The starting design is a 70-residue minibinder, a helix and four strands, that sits against a mostly helical site on an AGE family epimerase/isomerase from the Rhizobium/Agrobacterium group. Every structure and binding outcome here is computed, with nothing measured.

Target sequence: GWQGPWKDALLHGLSWFEKVYRLENGLYGNLADQTGRLIDPSFDLYNQAFALFAAAQAAASLPERRDEMRGRALDILAILERDYKHPVAGFEEANPPRTPLCSNPHMHLFEAMLAWEVQDPDGPWSALADEIADLALNRFIDGGNGGLREFFAHDWTPHDSDRGRIMEPGHQFEWAWLLVRWGSLRGNDEAIGKAKRLFEIGEAYGICPRRKVAVMSLYDDFSVHDGLARLWPQTEWLKASVRLASVTGGEERQRYLASGLSAIGALQPFLDTPVKGLWFDKWPADRPMLDEPAPASTFYHIVCAIYE

Starting design: SKLILKIVEVISFFMDMFGAKDPDSNLFVKLEDKGDDVYLYLKVIGKFGEEYKATAIINKKTLEVESKLH

The predicted pose of the binder on its target:
Amino acid sequence: GWQGPWKDALLHGLSWFEKVYRLENGLYGNLADQTGRLIDPSFDLYNQAFALFAAAQAAASLPERRDEMRGRALDILAILERDYKHPVAGFEEANPPRTPLCSNPHMHLFEAMLAWEVQDPDGPWSALADEIADLALNRFIDGGNGGLREFFAHDWTPHDSDRGRIMEPGHQFEWAWLLVRWGSLRGNDEAIGKAKRLFEIGEAYGICPRRKVAVMSLYDDFSVHDGLARLWPQTEWLKASVRLASVTGGEERQRYLASGLSAIGALQPFLDTPVKGLWFDKWPADRPMLDEPAPASTFYHIVCAIYE
Amino acid sequence: SKLILKIVEVISFFMDMFGAKDPDSNLFVKLEDKGDDVYLYLKVIGKFGEEYKATAIINKKTLEVESKLH
């Protein structure tokens, strides 16, 4: 049976997340110690960003619990600031520091900070969001081609290996989505312009022309590095399309809406299985497109209902 | 299109919770149209074989979501 409203399930998810990471020592090599402190050598910055974001969503959904959720968020932030703060900007991946530094956990911190800005506008969240936005605009995004990199040296220059050349279409879309949100809130046209360029890169170079789905990664010359396609970049393509349409008009808006329709098409192979029990998250570049069975797919019916 | 965006939002939330974006994990999603509601089933098998499951019910009109972790 169901555990009740979405709000209760969100709180159960938060409690489950905290319990698993505290009690599952070494199973994933990154669970918190018995005291709940984040100084465990298996520290994972992404997990902290998720905890911060989930607490913000709980605060939004359950106003009576907002002060409790804010306290938890501030406790996490205090540890991050004390033990993991990068000397220039952003946060370390470990203590003691190690490379590469990664844009991805900062993307999720950025989302969490924007969510907390709404819930707690007098807190430290806006300043941290602005710090991460500046880091993205000036370091993560390449000044020459406008694409956003994944891996960096400790001084926030691109990592010296081939890893420093990696650009992920899904993250181009996801950062575009976030930078439009931040840019709109701050009246920052540069951020919105760079977000449009990220979206352009993801769409022009990250979509396989045969499969019509976003691939996992490109090099910084926009050639394909990993042609595998997965579900999650398609979700980011759709989100970015709709967000960009919402801040544009005329022909530009119509192009983003058309992009959104293409992204919906890209979701279909991953969300709709024409044969019972057949599930696909991963679509290698060398596999033929599956033949569509007759039109009774669940995803197709959901899409049609939306358009009616 | 608010329903599709809500579905994607719910999927994204559970993908993040279960670490589904990890290259060594596998994600399984199923949608069922139940008239007034869409049922969303999500499973992630992590890189060490660990299994995470969630179910969500999304009302088509109100966009209210109920969910359960398994």

Along the binder's helix, V8 rests against target T235, L238 and K239, while F13, D16 and M17 gather around target F50. In the following loop, binder K21 forms salt bridges with target E174 and E236, and the backbone hydrogen-bonds to target R230 and K282. The strands add mainly nonpolar contacts. Each variant is made from, and compared with, the best design so far, called the working design.

## Variant 1

What effect do L to A at position 31 and E to N at position 66 have on the binder's affinity?

Prediction: Affinity falls sharply. Binder L31, in the first strand, lies against target F299 and I302, whereas binder E66, in the fourth, only grazes target P5 and W6. The variant has no reliable pose. Alanine probably leaves a hydrophobic patch uncovered, though the two edits cannot be separated.

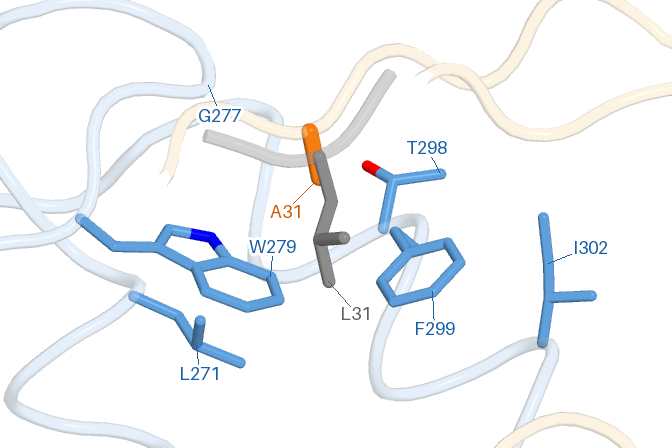
L to A at binder position 31 near target F299 and I302, with the old side chain gray, the new one orange and target residues blue. The close-ups each come from a single predicted structure, whose polar contacts are dashed; the text goes by what most predictions agree on, which may be fewer bonds.

## Variant 2

Do K to Y at position 21 and V to A at position 65 raise binding?

Prediction: They don't; they lower it greatly. Binder K21 pairs with target E174 and E236 and leans on W232, and binder V65, in the fourth strand, meets target W6. The variant cannot be placed with confidence. Tyrosine has no positive charge for the two glutamates and alanine offers less surface, so either may contribute.

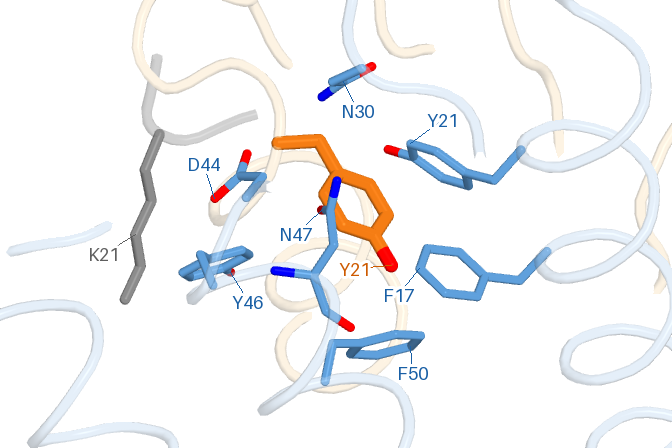
K to Y at binder position 21, laid onto the working design's pose, near target F17, Y46 and F50.

## Variant 3

How do D to E at position 16 and K to V at position 30 affect complex formation?

Prediction: Complex formation is strongly disfavoured. Binder D16 hydrogen-bonds to target Y46 and touches F50, while binder K30, in the first strand, just brushes target W279. No dependable pose emerges. Glutamate keeps the charge but adds a carbon, which may spoil the hydrogen bond's geometry, although the valine could also matter.

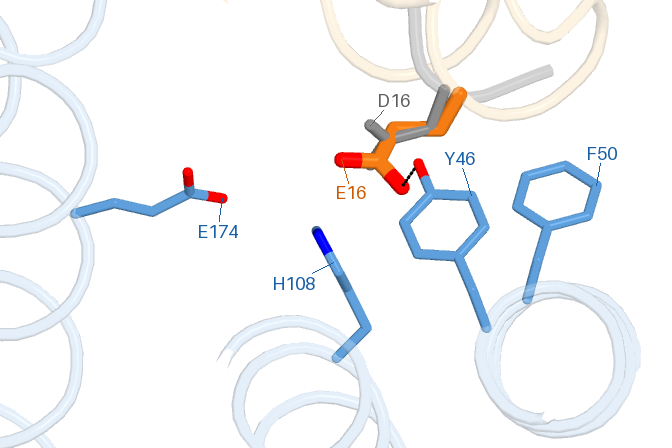
D to E at binder position 16, with target Y46, F50, H108 and E174.

## Variant 4

With E to W at position 50 and V to H at position 65, does the binder become less sticky toward the target?

Prediction: Yes, far less sticky. Binder E50, in the third strand, has no stable contact, and binder V65 sits against target W6. The variant's placement is uncertain. A larger, polar histidine may fit poorly beside W6, or the new tryptophan may be too bulky.

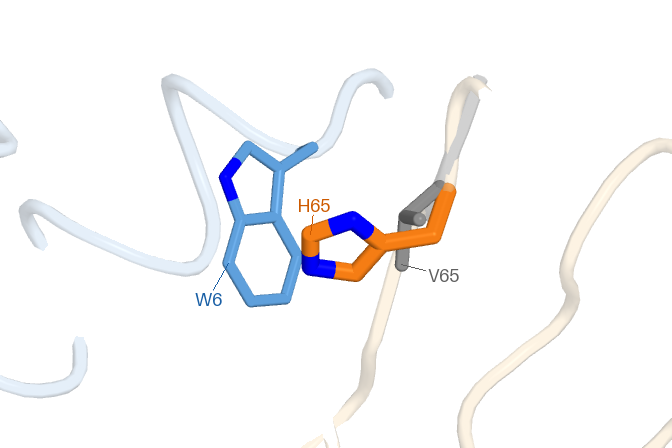
V to H at binder position 65, laid onto the working design's pose, beside target W6.

## Variant 5

What happens to affinity with D to H at position 16 and Y to F at position 39?

Prediction: Affinity decreases greatly. Binder Y39, in the second strand, makes no lasting contact, so suspicion falls on binder D16 and its hydrogen bond to target Y46. A histidine ring differs from aspartate in both shape and charge, but without a trustworthy pose this explanation remains an inference.

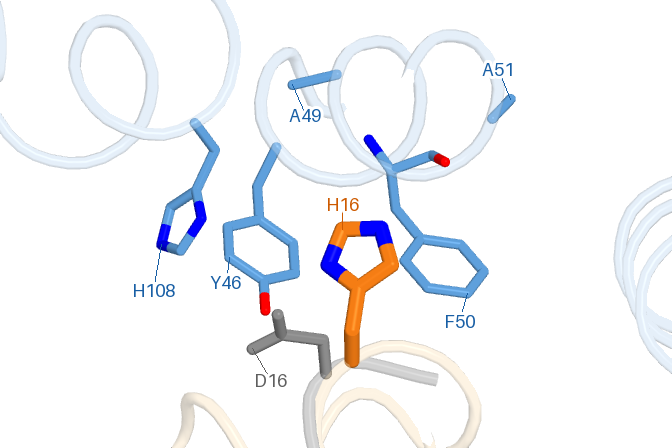
D to H at binder position 16, laid onto the working design's pose, near target Y46, F50 and H108.

## Variant 6

Is binding raised by L to F at position 5 and E to Q at position 32?

Prediction: It isn't; it is much lower. Binder L5, in the helix, only skims target V242, as first-strand E32 does target T298. The variant finds no convincing pose. Phenylalanine might crowd the helix against the target, but such light contacts do not explain so large a loss.

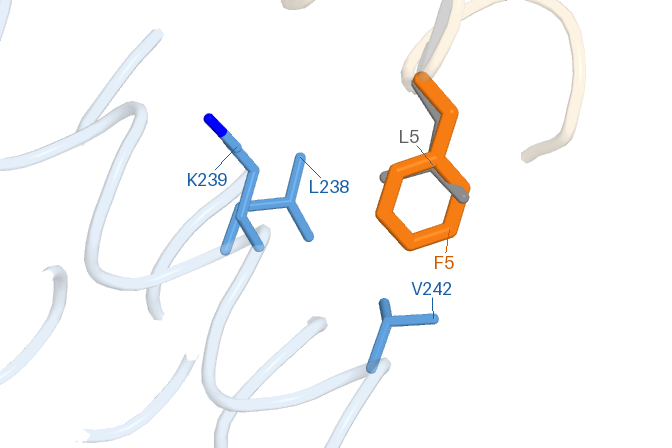
L to F at binder position 5, laid onto the working design's pose, near target L238, K239 and V242.

## Variant 7

What do F to R at position 48 and E to P at position 50 do to complex formation?

Prediction: It is heavily disfavoured. Neither binder F48, in a loop, nor binder E50 holds a steady contact, and the variant has no reliable pose, so contacts give no explanation. Proline lacks the backbone NH used in strand pairing and may disturb the binder's own fold.

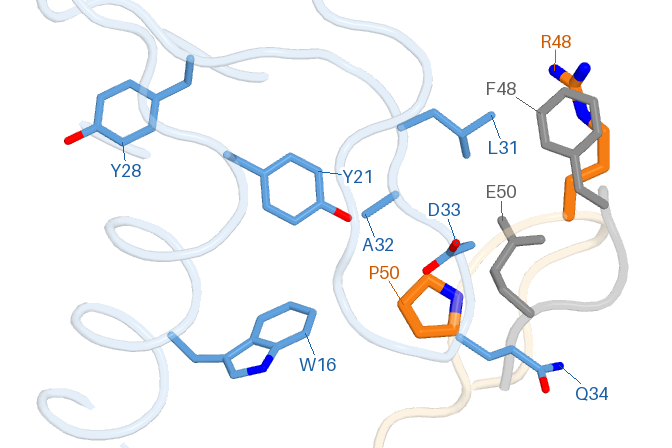
E to P at binder position 50 and F to R at position 48, near target L31, A32 and D33.

## Variant 8

Do E to Q at position 50 and L to V at position 69 make the binder less sticky?

Prediction: No, it becomes stickier. Binder Q50 now rests on target D33, perhaps because removing a negative charge eases the approach to that aspartate. In the fourth strand, binder L69 lies against target H12 and W16, while its replacement, V69, makes a backbone hydrogen bond to H12.

Elsewhere, binder Y52 gains a hydrogen bond to the backbone of target A32, binder Y41 reaches target W279, and binder I4 trades target I264 for L238. Neither edit can take sole credit, and both enter the working design.

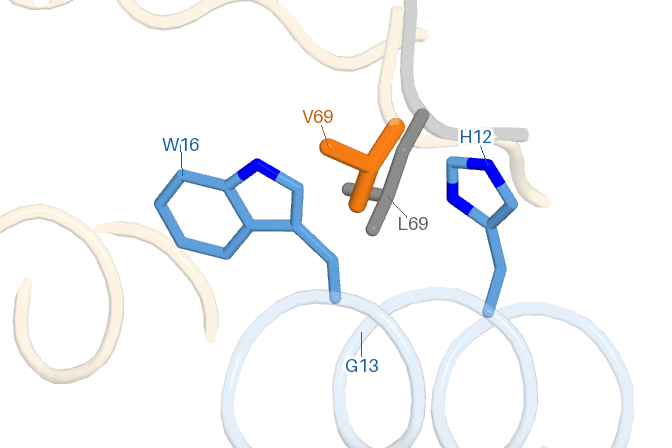
L to V at binder position 69, with target H12, G13 and W16.

## Variant 9

How does affinity respond to I to L at position 11 and G to K at position 46?

Prediction: Affinity increases. In the helix, binder I11 grazes target L231 and L271, and L11 grazes only L271. In the second strand, binder K46 lightly touches target L31, where glycine has no steady contact. These small changes do not account for the gain. Both edits are carried forward.

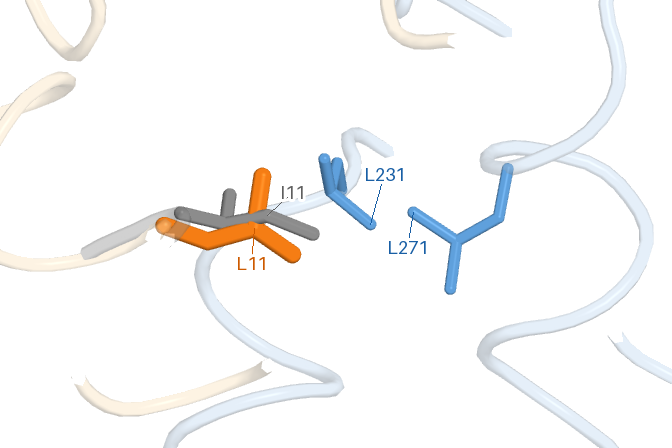
I to L at binder position 11, with target L231 and L271.

## Variant 10

Do L to A at position 31 and K to V at position 68 raise binding?

Prediction: They don't; they lower it steeply. Binder L31 contacts target L271, T298 and I302, with a backbone hydrogen bond to T298. In the variant the pose shifts, and A31 meets target W279 instead. Binder V29 also moves from target L271 to W279, binder L27 leaves target L231, and binder P23 loses its backbone hydrogen bond to target K282.

Binder V68 gains a contact with target H12 that lysine lacks, but this does not compensate. Both variants with alanine at position 31 fare badly, suggesting that leucine anchors the first strand.

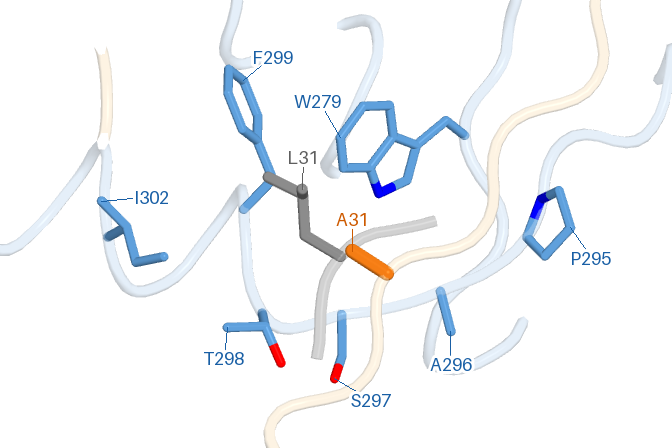
L to A at binder position 31, with target W279, T298, F299 and I302.

## Variant 11

How does complex formation fare with Q to L at position 50 and V to T at position 69?

Prediction: It is strongly disfavoured. Binder L50 keeps glutamine's contact with target D33 and adds target L31. Binder V69 rests on target W16 in the current working design, and T69 does too. The contacts leave the loss unexplained, though threonine's hydroxyl may suit that aromatic surface less than valine's methyl group.

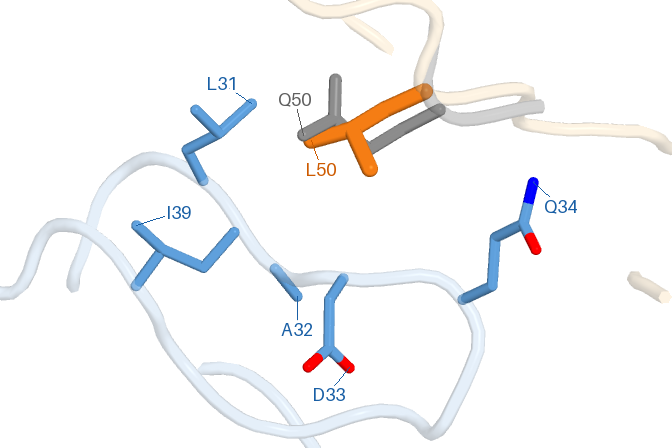
Q to L at binder position 50, with target L31, A32 and D33.

## Variant 12

With V to L at position 8 and E to D at position 64, is the binder less sticky?

Prediction: Yes, less sticky. Binder L8 keeps valine's contacts with target T235 and K239 and adds L238, while binder position 64 has no steady contact either way. Binder I4 gains target V303 and binder F13 gains target A54, but binder L5 loses target L238 and binder L31 loses target L271. The larger leucine may nudge the helix and unsettle packing elsewhere.

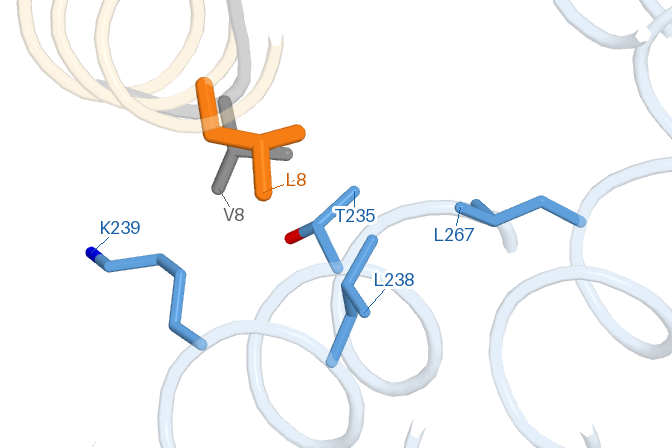
V to L at binder position 8, with target T235, L238, K239 and L267.

## Variant 13

What effect do D to L at position 16 and D to E at position 33 have on affinity?

Prediction: Affinity drops sharply. Binder D33, in the first strand, only brushes target T298, whereas binder D16 hydrogen-bonds to target Y46, which a leucine side chain cannot do. The variant cannot be placed reliably. Glutamate, histidine and leucine at position 16 all accompany large losses, suggesting a need for aspartate's short carboxylate, although each comes with a second edit.

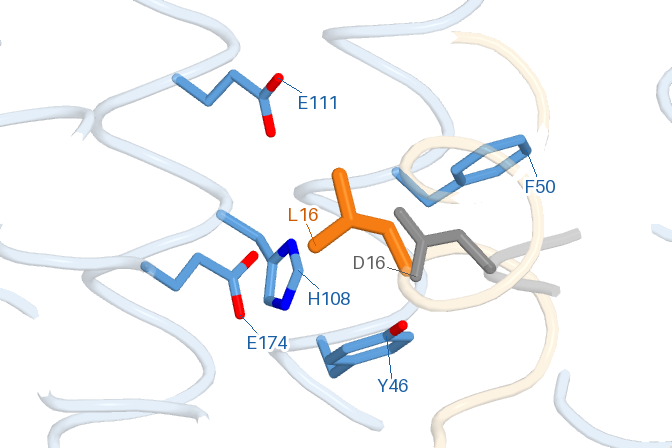
D to L at binder position 16, laid onto the working design's pose, near target Y46, F50 and H108.

## Variant 14

Do K to M at position 2 and Q to I at position 50 raise binding?

Prediction: They do. Binder Q50 touches only target D33, while I50 spreads across target L31, A32 and D33. Binder V65 gains a contact with target A9, and binder S67 hydrogen-bonds to that residue's backbone. Binder position 2, in the helix, has no stable contact before or after.

Isoleucine's branched shape suits a strand and plausibly fits this target loop, but methionine may contribute too. Greasiness at position 50 is no guarantee, given the leucine in variant 11. Both edits join the working design.

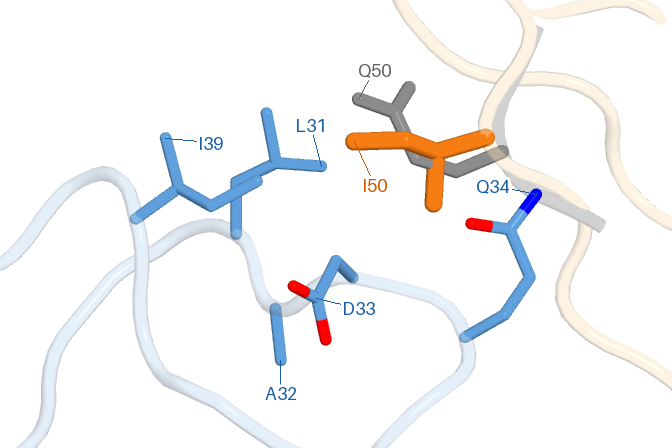
Q to I at binder position 50, with target L31, A32 and D33.

## Variant 15

How do V to D at position 8 and F to A at position 18 affect complex formation?

Prediction: It is greatly disfavoured. The pose shifts, and binder D8 keeps target T235 but exchanges K239 for L238 and L267, putting a charge beside two leucines. Farther along the helix, binder A18 loses phenylalanine's contact with target W16. Binder F13 and D16 both leave target F50, and the hydrogen bond to target Y46 breaks. New contacts from binder M15 to target T235 and binder S67 to target W6 do not make up for this. Either edit could unseat the helix.

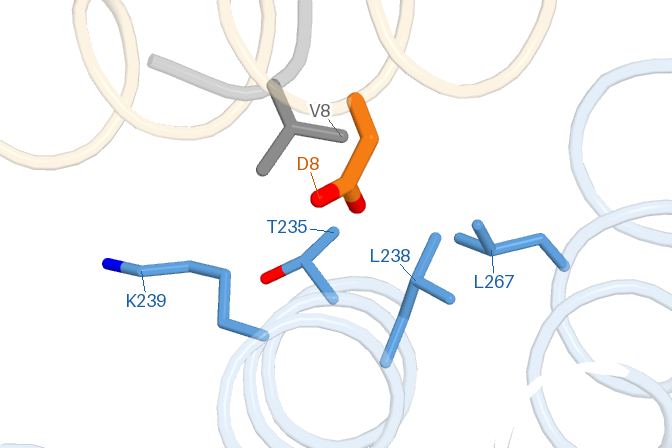
V to D at binder position 8, with target T235, L238, K239 and L267.

## Variant 16

Does the binder become less sticky with K to A at position 47 and K to E at position 68?

Prediction: Yes, less sticky. Binder K47 lies against target L31 and binder K68 against target H12, and neither replacement holds a contact. Binder V65 also loses target A9, although binder L27 gains a backbone hydrogen bond to target D281 and binder E64 touches target P5. The lysines' long carbon chains probably supply useful packing.

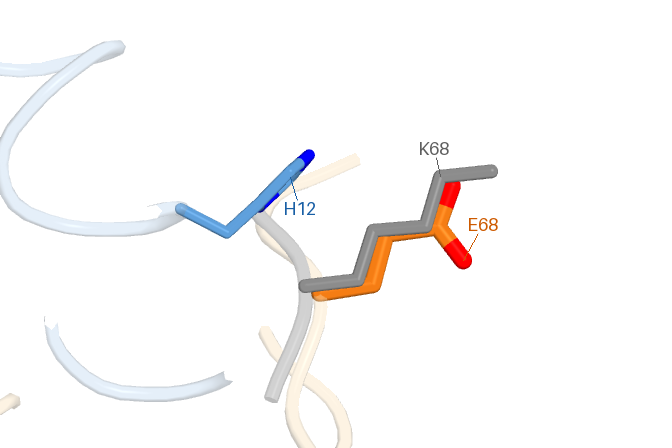
K to E at binder position 68, beside target H12.

## The final design

The best design overall is variant 14, predicted to bind far better than the start, with a confidently modelled interface. It carries K to M at position 2, I to L at position 11, G to K at position 46, E to I at position 50 (by way of Q) and L to V at position 69.

Final sequence: SMLILKIVEVLSFFMDMFGAKDPDSNLFVKLEDKGDDVYLYLKVIKKFGIEYKATAIINKKTLEVESKVH

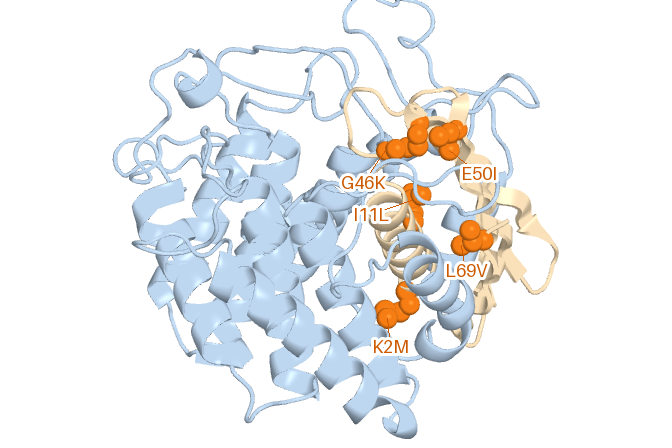
The whole final complex, with the target pale blue, the binder pale orange and side chains that differ from the start as orange spheres.

## What this target wants

Because the edits come in pairs, preferences at single positions are inferences. The predictions favour a largely hydrophobic helix face, with a compact valine at binder position 8 against target T235 and K239, and binder F13, M17 and F18 on the aromatic patch around target W16 and F50. They also favour keeping two charged residues: binder D16 for target Y46, and binder K21 for target E174 and E236, in a loop whose backbone holds target R230 and K282.

On the strands, they favour leucine at binder position 31 against target L271 and I302, isoleucine at 50 on the target loop from L31 to D33, and valines at 65 and 69 against target A9 and W16. Binder Y52 adds hydrogen bonds to target Y21 and A32, and binder lysines 46, 47 and 68 add packing.

The predictions argue against replacing binder D16 or K21, trimming binder L31 or F18 to alanine, adding bulk or negative charge at position 8, putting proline in the third strand, or making position 65 or 69 polar.